Engineer: A phenylalanine on a helix of Immunity protein 10, from Flavobacteriales, marks the site for this nanobody. The target sequence may cover just one domain.

Target: MDFIAKEISISDEGFGITISICQKEDKYNPNIDLSFEEIVNSMGKYILLQKTYAEDEFETDYYYFESHDKDNCGELDDYEIVLSHSEFIIKAPNFKYKIGIDSDSILFDELKQALQYFTKDKGKLIVL

Starting nanobody: EVQLVESGGGLVQAGGSLRLSCVASGIKVYQSIIAWYRQPPGNERDWVATIERPVKVYADSVKGRFTVSRDNAKNTLYLQMNSLEPEDTATYYCWDPDDNIWGQGTLVTVSS

The two are predicted to dock like this:
């Protein structure tokens, strides 16, 4: 178990869809009292998935991954995601993350739908 | 070398919205700290927002109205500005502090 997620967010900003799975909740919103460096250092572990839509038939969608491990970022080619109500697992040739989640049925369905869309044309999704 | 190019500025009525773009070259936006600043006519540059990885911070004057996003495929940052007010009138810049590189700026004019 790499970490336990406290916050999962799914957003679509027109150019693509972004899924983030974070160890810490964003319930503390420091203003000018904390430096930017202090805010960054207080962040927990996380992963982020982003699919950017192709603009025409001669392009393909772009699949992006990043995590708190700065070396594990960039374009995502080969990957498999395993999803259950209690775990999120992503496997790629050069990394693997196993993340505990505590999703209710509404959040689970939203995450499942987003991941089905994320893996439609690339990668693999296994729902347990 | 490192370059930042802003676009998307224009004339908009109060209450309106605009989305600014900052296209980077010579760096990867997902490995960088990048900030948005604005310079109102006749004034100094004021900080608007900063992004690094998943962390985003906003000035109090824009919090809740402005949102930064990162398009990693196009190496581009966006600044979505909603509920615009005349005091948001300024030239908007993106800035790479590590390389000390500024973009050329894009003008936003909010009319009442």
């Amino acid at each position: 178990m790499d970490f336990i997620a406290k916050e999962i967010s799914i957003s679509d900003e027109g150019f693509g869809i972004t899924i983030s799975i974070c160890q810490k909740e964003d319930k503390y919103n420091p203003n000018i009292d904390l430096s930017f460096e202090e805010i960054v250092n207080s962040m927990g572990k996380y992963i982020l998935l982003q699919k950017t839509y192709a603009e025409d038939e001669f392009e393909t969608d772009y699949y992006y991954f990043e995590s708190h491990d700065k070396d594990n970022c960039g374009e995502l080619d080969d990957y498999e995601i395993v999803l259950s109500h209690s775990e999120f697992i992503i496997k790629a040739p050069n990394f693997k993350y196993k993340i505990g989640i505590d999703s209710d049925s509404i959040l689970f369905d939203e995450l499942k739908q987003a991941l089905q869309y994320f893996t439609k044309d690339k990668g693999k999704l296994i729902v347990l | 070398e490192v370059q930042l190019v802003e676009s998307g500025g224009g004339l908009v009525q109060a209450g309106g919205s605009l989305r600014l773009s900052c296209v980077a070259s010579g760096i990867k936006v997902y490995q960088s700290i990048i900030a948005w600043y604005r310079q109102p006519p006749g004034n100094e540059r004021d900080w608007v927002a900063t992004i690094e990885r998943p962390v985003k911070v906003y000035a109090d004057s824009v919090k809740g109205r402005f949102t930064v996003s990162r398009d990693n495929a196009k190496n581009t940052l966006y600044l979505q500005m909603n509920s615009l007010e005349p005091e948001d009138t300024a030239t908007y810049y993106c800035w790479d502090p590590d390389d000390n590189i500024w973009g050329q700026g894009t003008l936003v004019t909010v009319s009442s």

Analyst: Every structure and outcome here comes from prediction, with no bench measurement behind it. Numbering is sequential along each chain, not by an antibody scheme.

That phenylalanine is the target's F36, and the binder's CDR1 and CDR2 gather around it. The binder's framework, around R70 to K74, lies against target strands carrying Q50, T52, Y62, Y64 and E66.

Engineer: The first step is I33V in the binder's CDR1, where isoleucine rests against target F36. What happens?

Analyst: Predicted binding is about the same, so the starting design remains the current lead. Valine still reaches F36, suggesting the extra carbon adds little. Binder E52 and R53 lose touch with target K70, at no evident cost.

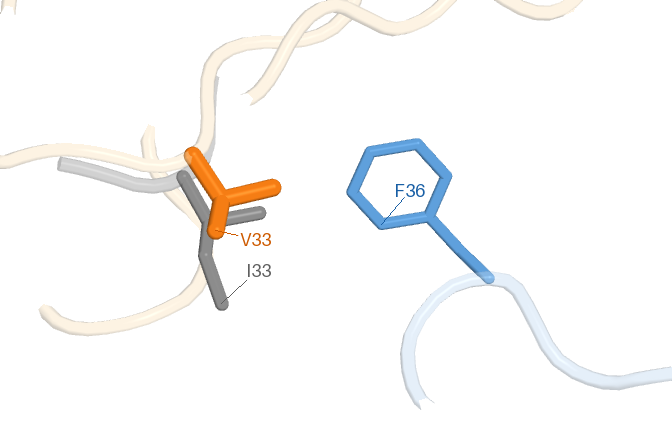
I33V beside target F36, with the old side chain gray, the new one orange and target residues blue. Throughout, dashed lines are the polar contacts of just the one model drawn; the text follows the consensus of the predictions, so the two can differ.

Engineer: Consider E52S in CDR2. The glutamate lies against target F36 and forms a salt bridge with target K70.

Analyst: It performs on a par in silico and is not kept. Serine only grazes target I39 and M43. The salt bridge seems dispensable, perhaps because water competes well for exposed charges.

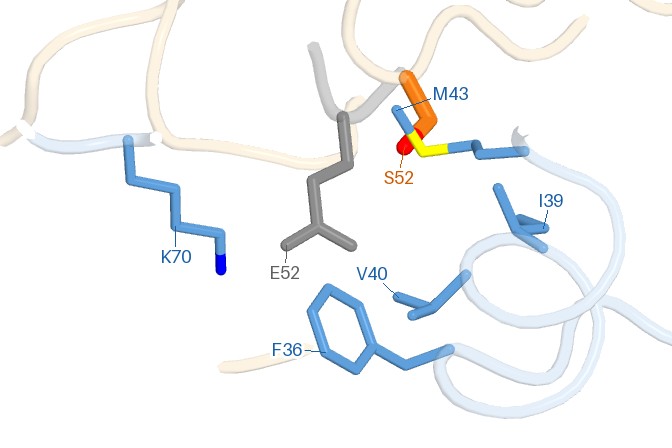
E52S with target F36, I39, V40, M43 and K70.

Engineer: What about Y30F? This CDR1 tyrosine sits against target Y64 and C73.

Analyst: Affinity is expected to hold steady, and the tyrosine stays. Phenylalanine keeps both contacts, so the hydroxyl appears unnecessary.

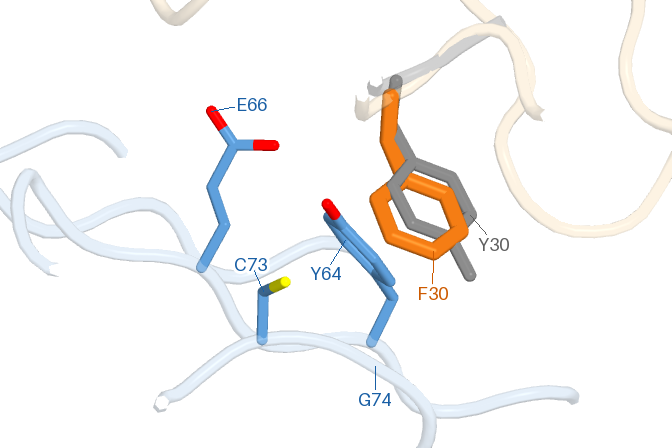
Y30F with target Y64, E66, C73 and G74.

Engineer: V55Y enlarges a CDR2 valine that touches target F36, V40 and M43.

Analyst: By the model, it is about as likely to bind, and the current lead stands. Tyrosine keeps M43 and reaches target D26 but leaves F36 and V40, while binder V57 also comes off F36. The gains may offset the losses.

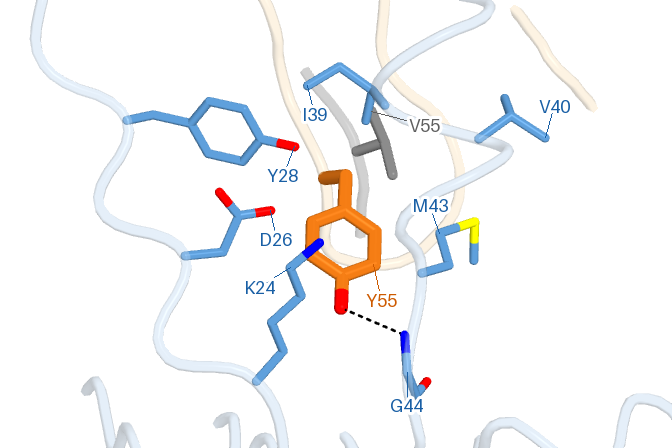
V55Y with target residues including D26, V40 and M43.

Engineer: Y30I puts a branched aliphatic side chain where the ring meets target Y64 and C73.

Analyst: That is predicted to weaken binding and is dropped. Isoleucine touches Y64 but not C73, and binder E52 and R53 separate from target K70. Since phenylalanine is tolerated, a flat ring probably fits this surface better.

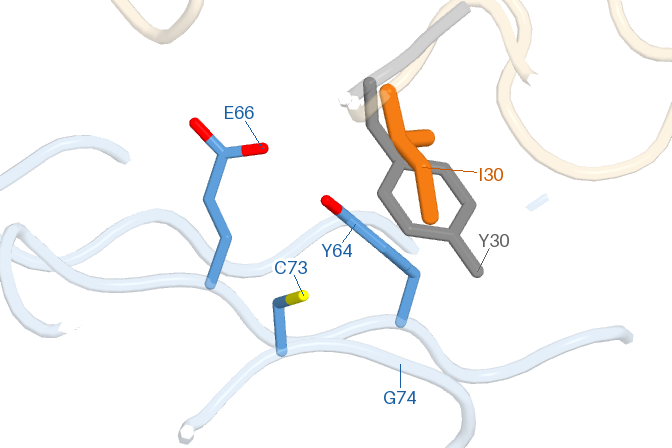
Y30I with target Y64, E66, C73 and G74.

Engineer: And V57I, at a CDR2 valine that leans on target F36?

Analyst: The predicted affinity hardly moves, so valine stays. Isoleucine holds F36 and adds target I39, while the salt bridge from binder E52 disappears. There seems to be room for another carbon, but no reward.

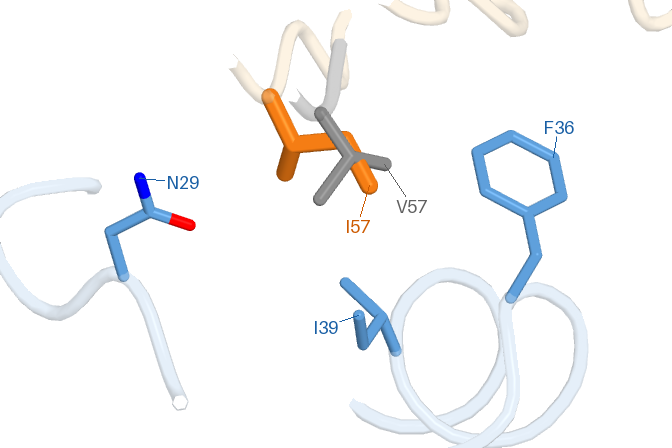
V57I with target N29, F36 and I39.

Engineer: T50I makes a CDR2 threonine beside target F36 fully hydrophobic.

Analyst: It matches the current lead in silico without replacing it. Isoleucine keeps F36, but its neighbors shift: binder I33 gains target V40, and binder E52 and R53 gain target M43. Binder E52 and V57 leave F36, and the salt bridge goes. This looks like an even trade.

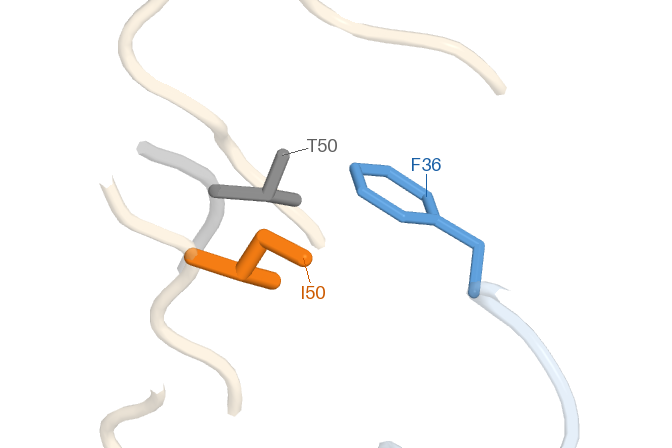
T50I beside target F36.

Engineer: I33N turns the CDR1 isoleucine against target F36 into a polar residue. How does that fare?

Analyst: No clear effect on binding is predicted, and it is set aside. Asparagine has no stable target contact, while binder R53 moves from target K70 to E66 and binder P54 gains target M43. The contact from position 33 is apparently replaceable.

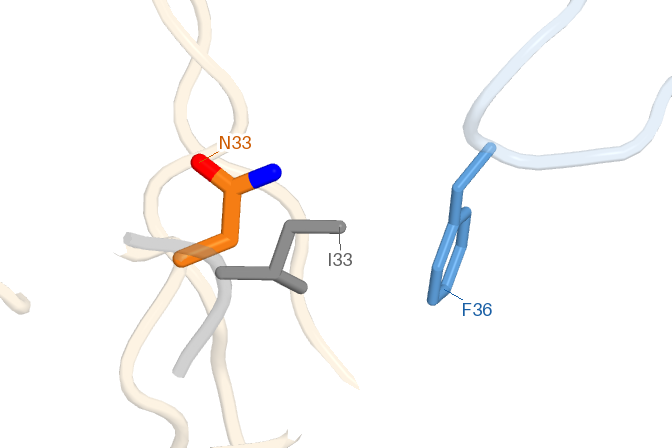
I33N beside target F36.

Engineer: E52D shortens the glutamate that touches target F36 and pairs with target K70.

Analyst: This is expected to enhance affinity, and it becomes the current lead. Aspartate rests on target V40 without the salt bridge, binder P54 gains target C22, and binder R53 no longer packs against K70. A shorter side chain may let CDR2 settle closer. Serine brings no such gain, though, so aspartate's shape or charge probably matters too.

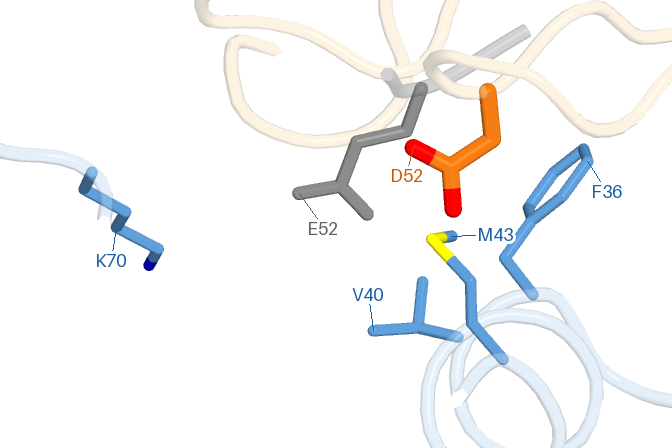
E52D with target F36, V40, M43 and K70.

Engineer: With D52 in place, take I34L. This CDR1 isoleucine has no lasting contact with the target.

Analyst: It underperforms in silico and is discarded. Leucine makes no steady contact either, yet binder T50 loses target F36, and binder D71 loses its hydrogen bond to target T52. Position 34 typically faces a nanobody's core, so different branching could shift the surface it supports.

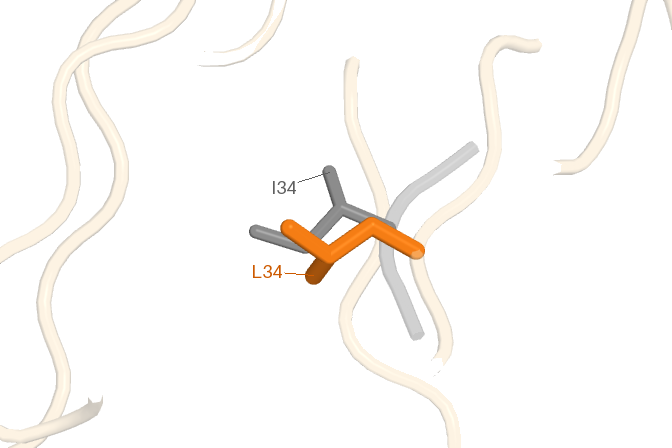
I34L, with no target residue near enough to draw.

Engineer: R53W is in CDR2. In the current lead, the arginine lies along target M43, Y46 and E66, with its positive charge near target K70.

Analyst: The model makes this design less likely to bind, so it is not kept. Tryptophan contacts target S20, Y46 and L48, with a backbone hydrogen bond involving Y46, and binder V55 gains target F36 and I39. Those contacts don't explain the decline. A bulky, rigid ring may be awkward to accommodate here.

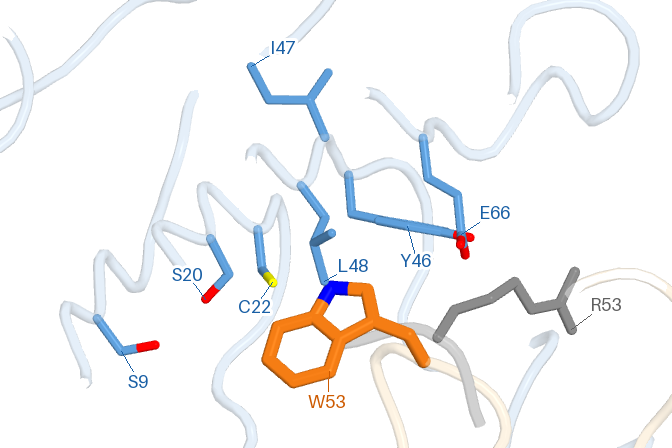
R53W with target residues including S20, Y46, L48 and E66.

Engineer: T50F brings an aromatic ring to the threonine's place against target F36.

Analyst: Predicted binding is level, and the current lead holds. The ring lies on target I39 instead of F36, and binder S69 loses target F15. One hydrophobic partner seems to substitute for another.

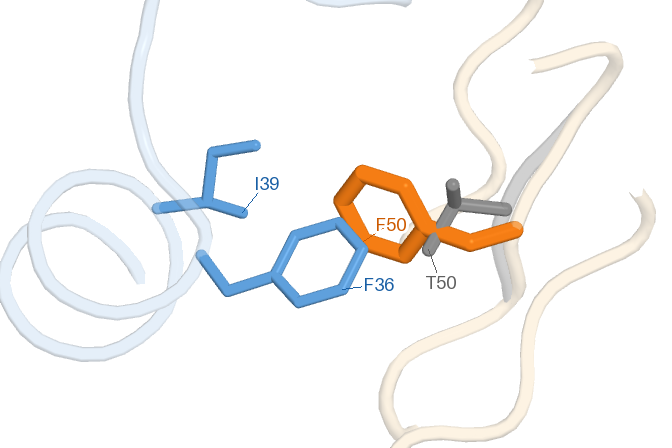
T50F with target F36 and I39.

Engineer: What about T50L, at the same threonine touching target F36?

Analyst: Expected affinity is again similar, so threonine remains. Leucine keeps the F36 contact. With isoleucine and phenylalanine also neutral, extra hydrophobic bulk appears to earn nothing here.

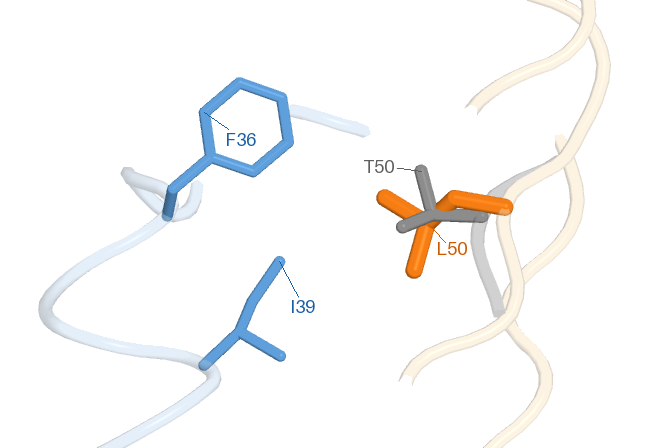
T50L with target F36 and I39.

Engineer: Y58L replaces a CDR2 tyrosine that makes no regular target contact.

Analyst: It neither outperforms nor underperforms in silico, and is left out. Leucine also stays clear of the target. Binder W47 and V57 pick up target P30, which seems too peripheral to matter.

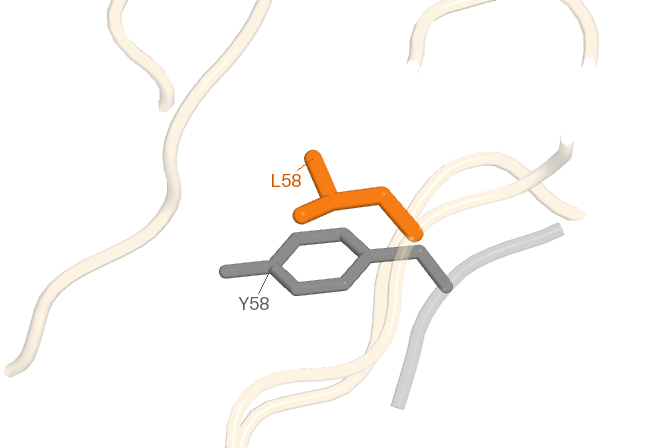
Y58L, with no target residue within drawing range.

Engineer: R53G removes the side chain that runs along target M43, Y46 and E66, close to K70.

Analyst: This is predicted to strengthen binding greatly, and it becomes the current lead. Glycine only brushes target Y46, L48 and E66. The gain comes even though binder D52 now sits near the like charge of E66 and binder S69 loses target F15.

Relieving repulsion from K70 may help, but tryptophan removes that charge too and fares worse. The likelier reading is that this turn needs space, or glycine's backbone freedom, to fit against the target.

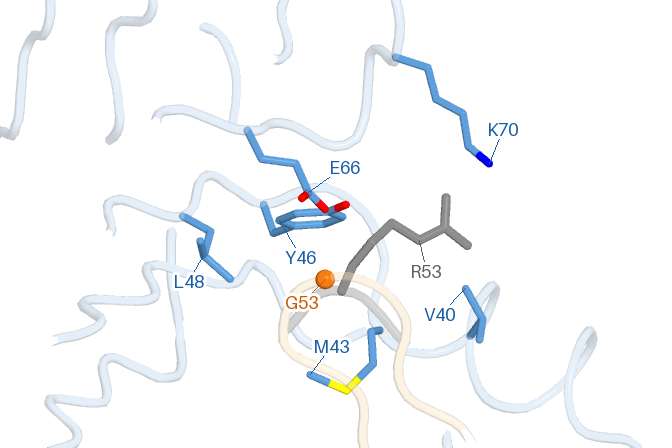
R53G with target V40, M43, Y46, L48, E66 and K70.

Engineer: On the design carrying D52 and G53, D99N neutralizes a CDR3 aspartate with no stable target contact.

Analyst: By the model, binding is just about as likely, and aspartate stays. Asparagine doesn't engage the target either, so this charge probably lies outside the working interface.

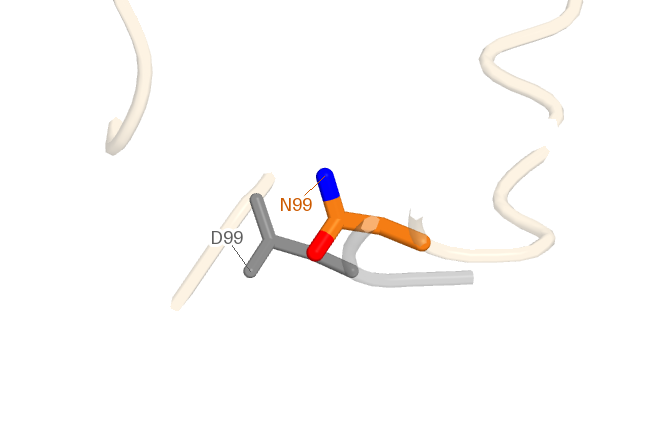
D99N, with no target residue close enough to show.

Engineer: How does Y30I behave in this background? The tyrosine still rests on target Y64 and C73.

Analyst: It is again expected to reduce affinity and is dropped. This time isoleucine touches both residues, so a lost C73 contact cannot be the whole explanation. The ring's broad face probably offers a fit that isoleucine lacks.

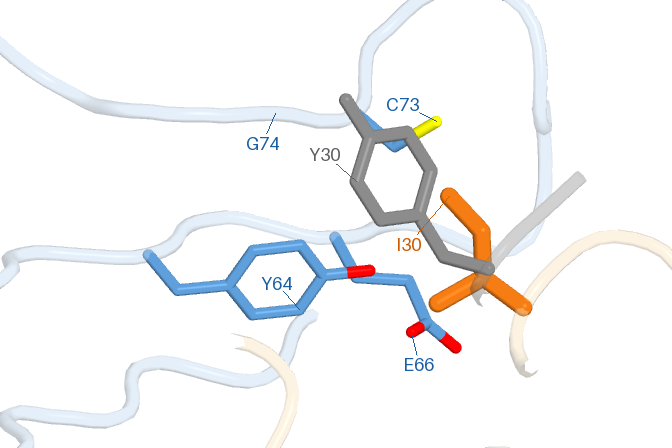
Y30I in the design with D52 and G53, shown with target Y64, E66, C73 and G74.

Engineer: And I33T, which puts a smaller, partly polar residue where isoleucine meets target F36?

Analyst: The prediction is essentially unchanged, and isoleucine is retained. Threonine still touches F36. Together with valine and asparagine, it suggests a tolerant position.

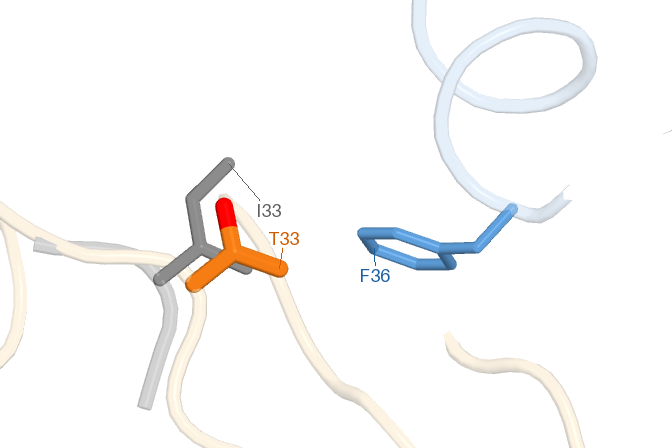
I33T beside target F36.

Engineer: Which design is best overall, and what does this target want?

Analyst: The best carries E52D and R53G, and it far outperforms the starting nanobody in silico, with a confidently predicted interface.

Final design: EVQLVESGGGLVQAGGSLRLSCVASGIKVYQSIIAWYRQPPGNERDWVATIDGPVKVYADSVKGRFTVSRDNAKNTLYLQMNSLEPEDTATYYCWDPDDNIWGQGTLVTVSS

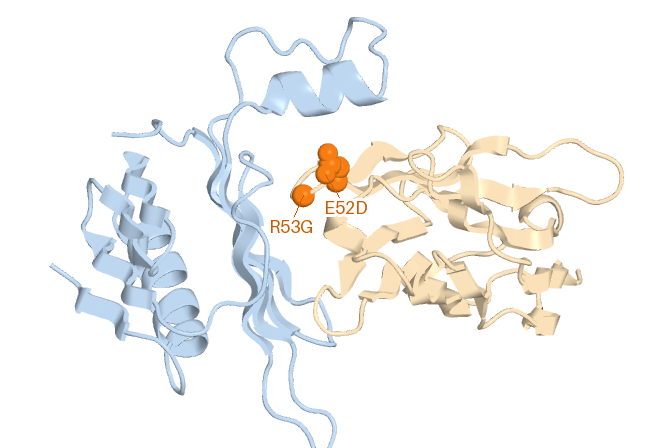
The whole final complex, with the target pale blue, the binder pale orange and the side chains that differ from the start as orange spheres.

Analyst: The predictions favor a compact CDR2 turn: aspartate at binder 52 against target F36 and V40, then glycine at 53, with binder P54 on target C22 and Y46. They also favor an aromatic ring at binder 30, tyrosine or phenylalanine, over target Y64 and C73.

Binder 33, 50, 55 and 57 cover the target's helical patch of F36, I39, V40 and M43. Modest, largely hydrophobic side chains suffice, and the larger ones tried bring no predicted gain.

The framework supplies the rest. Binder R70 forms a salt bridge with target E66, binder R70 and N72 hydrogen-bond to target Q50, and binder D71 hydrogen-bonds to target T52. Binder A73 rests on target T52 and Y62, binder K74 on target E55, and binder Y78 on target F15. No step varies these, so their individual importance is untested.

The predictions argue against bulk at binder 53, isoleucine at 30 and leucine at 34, and they give no reason to preserve the salt bridge to target K70.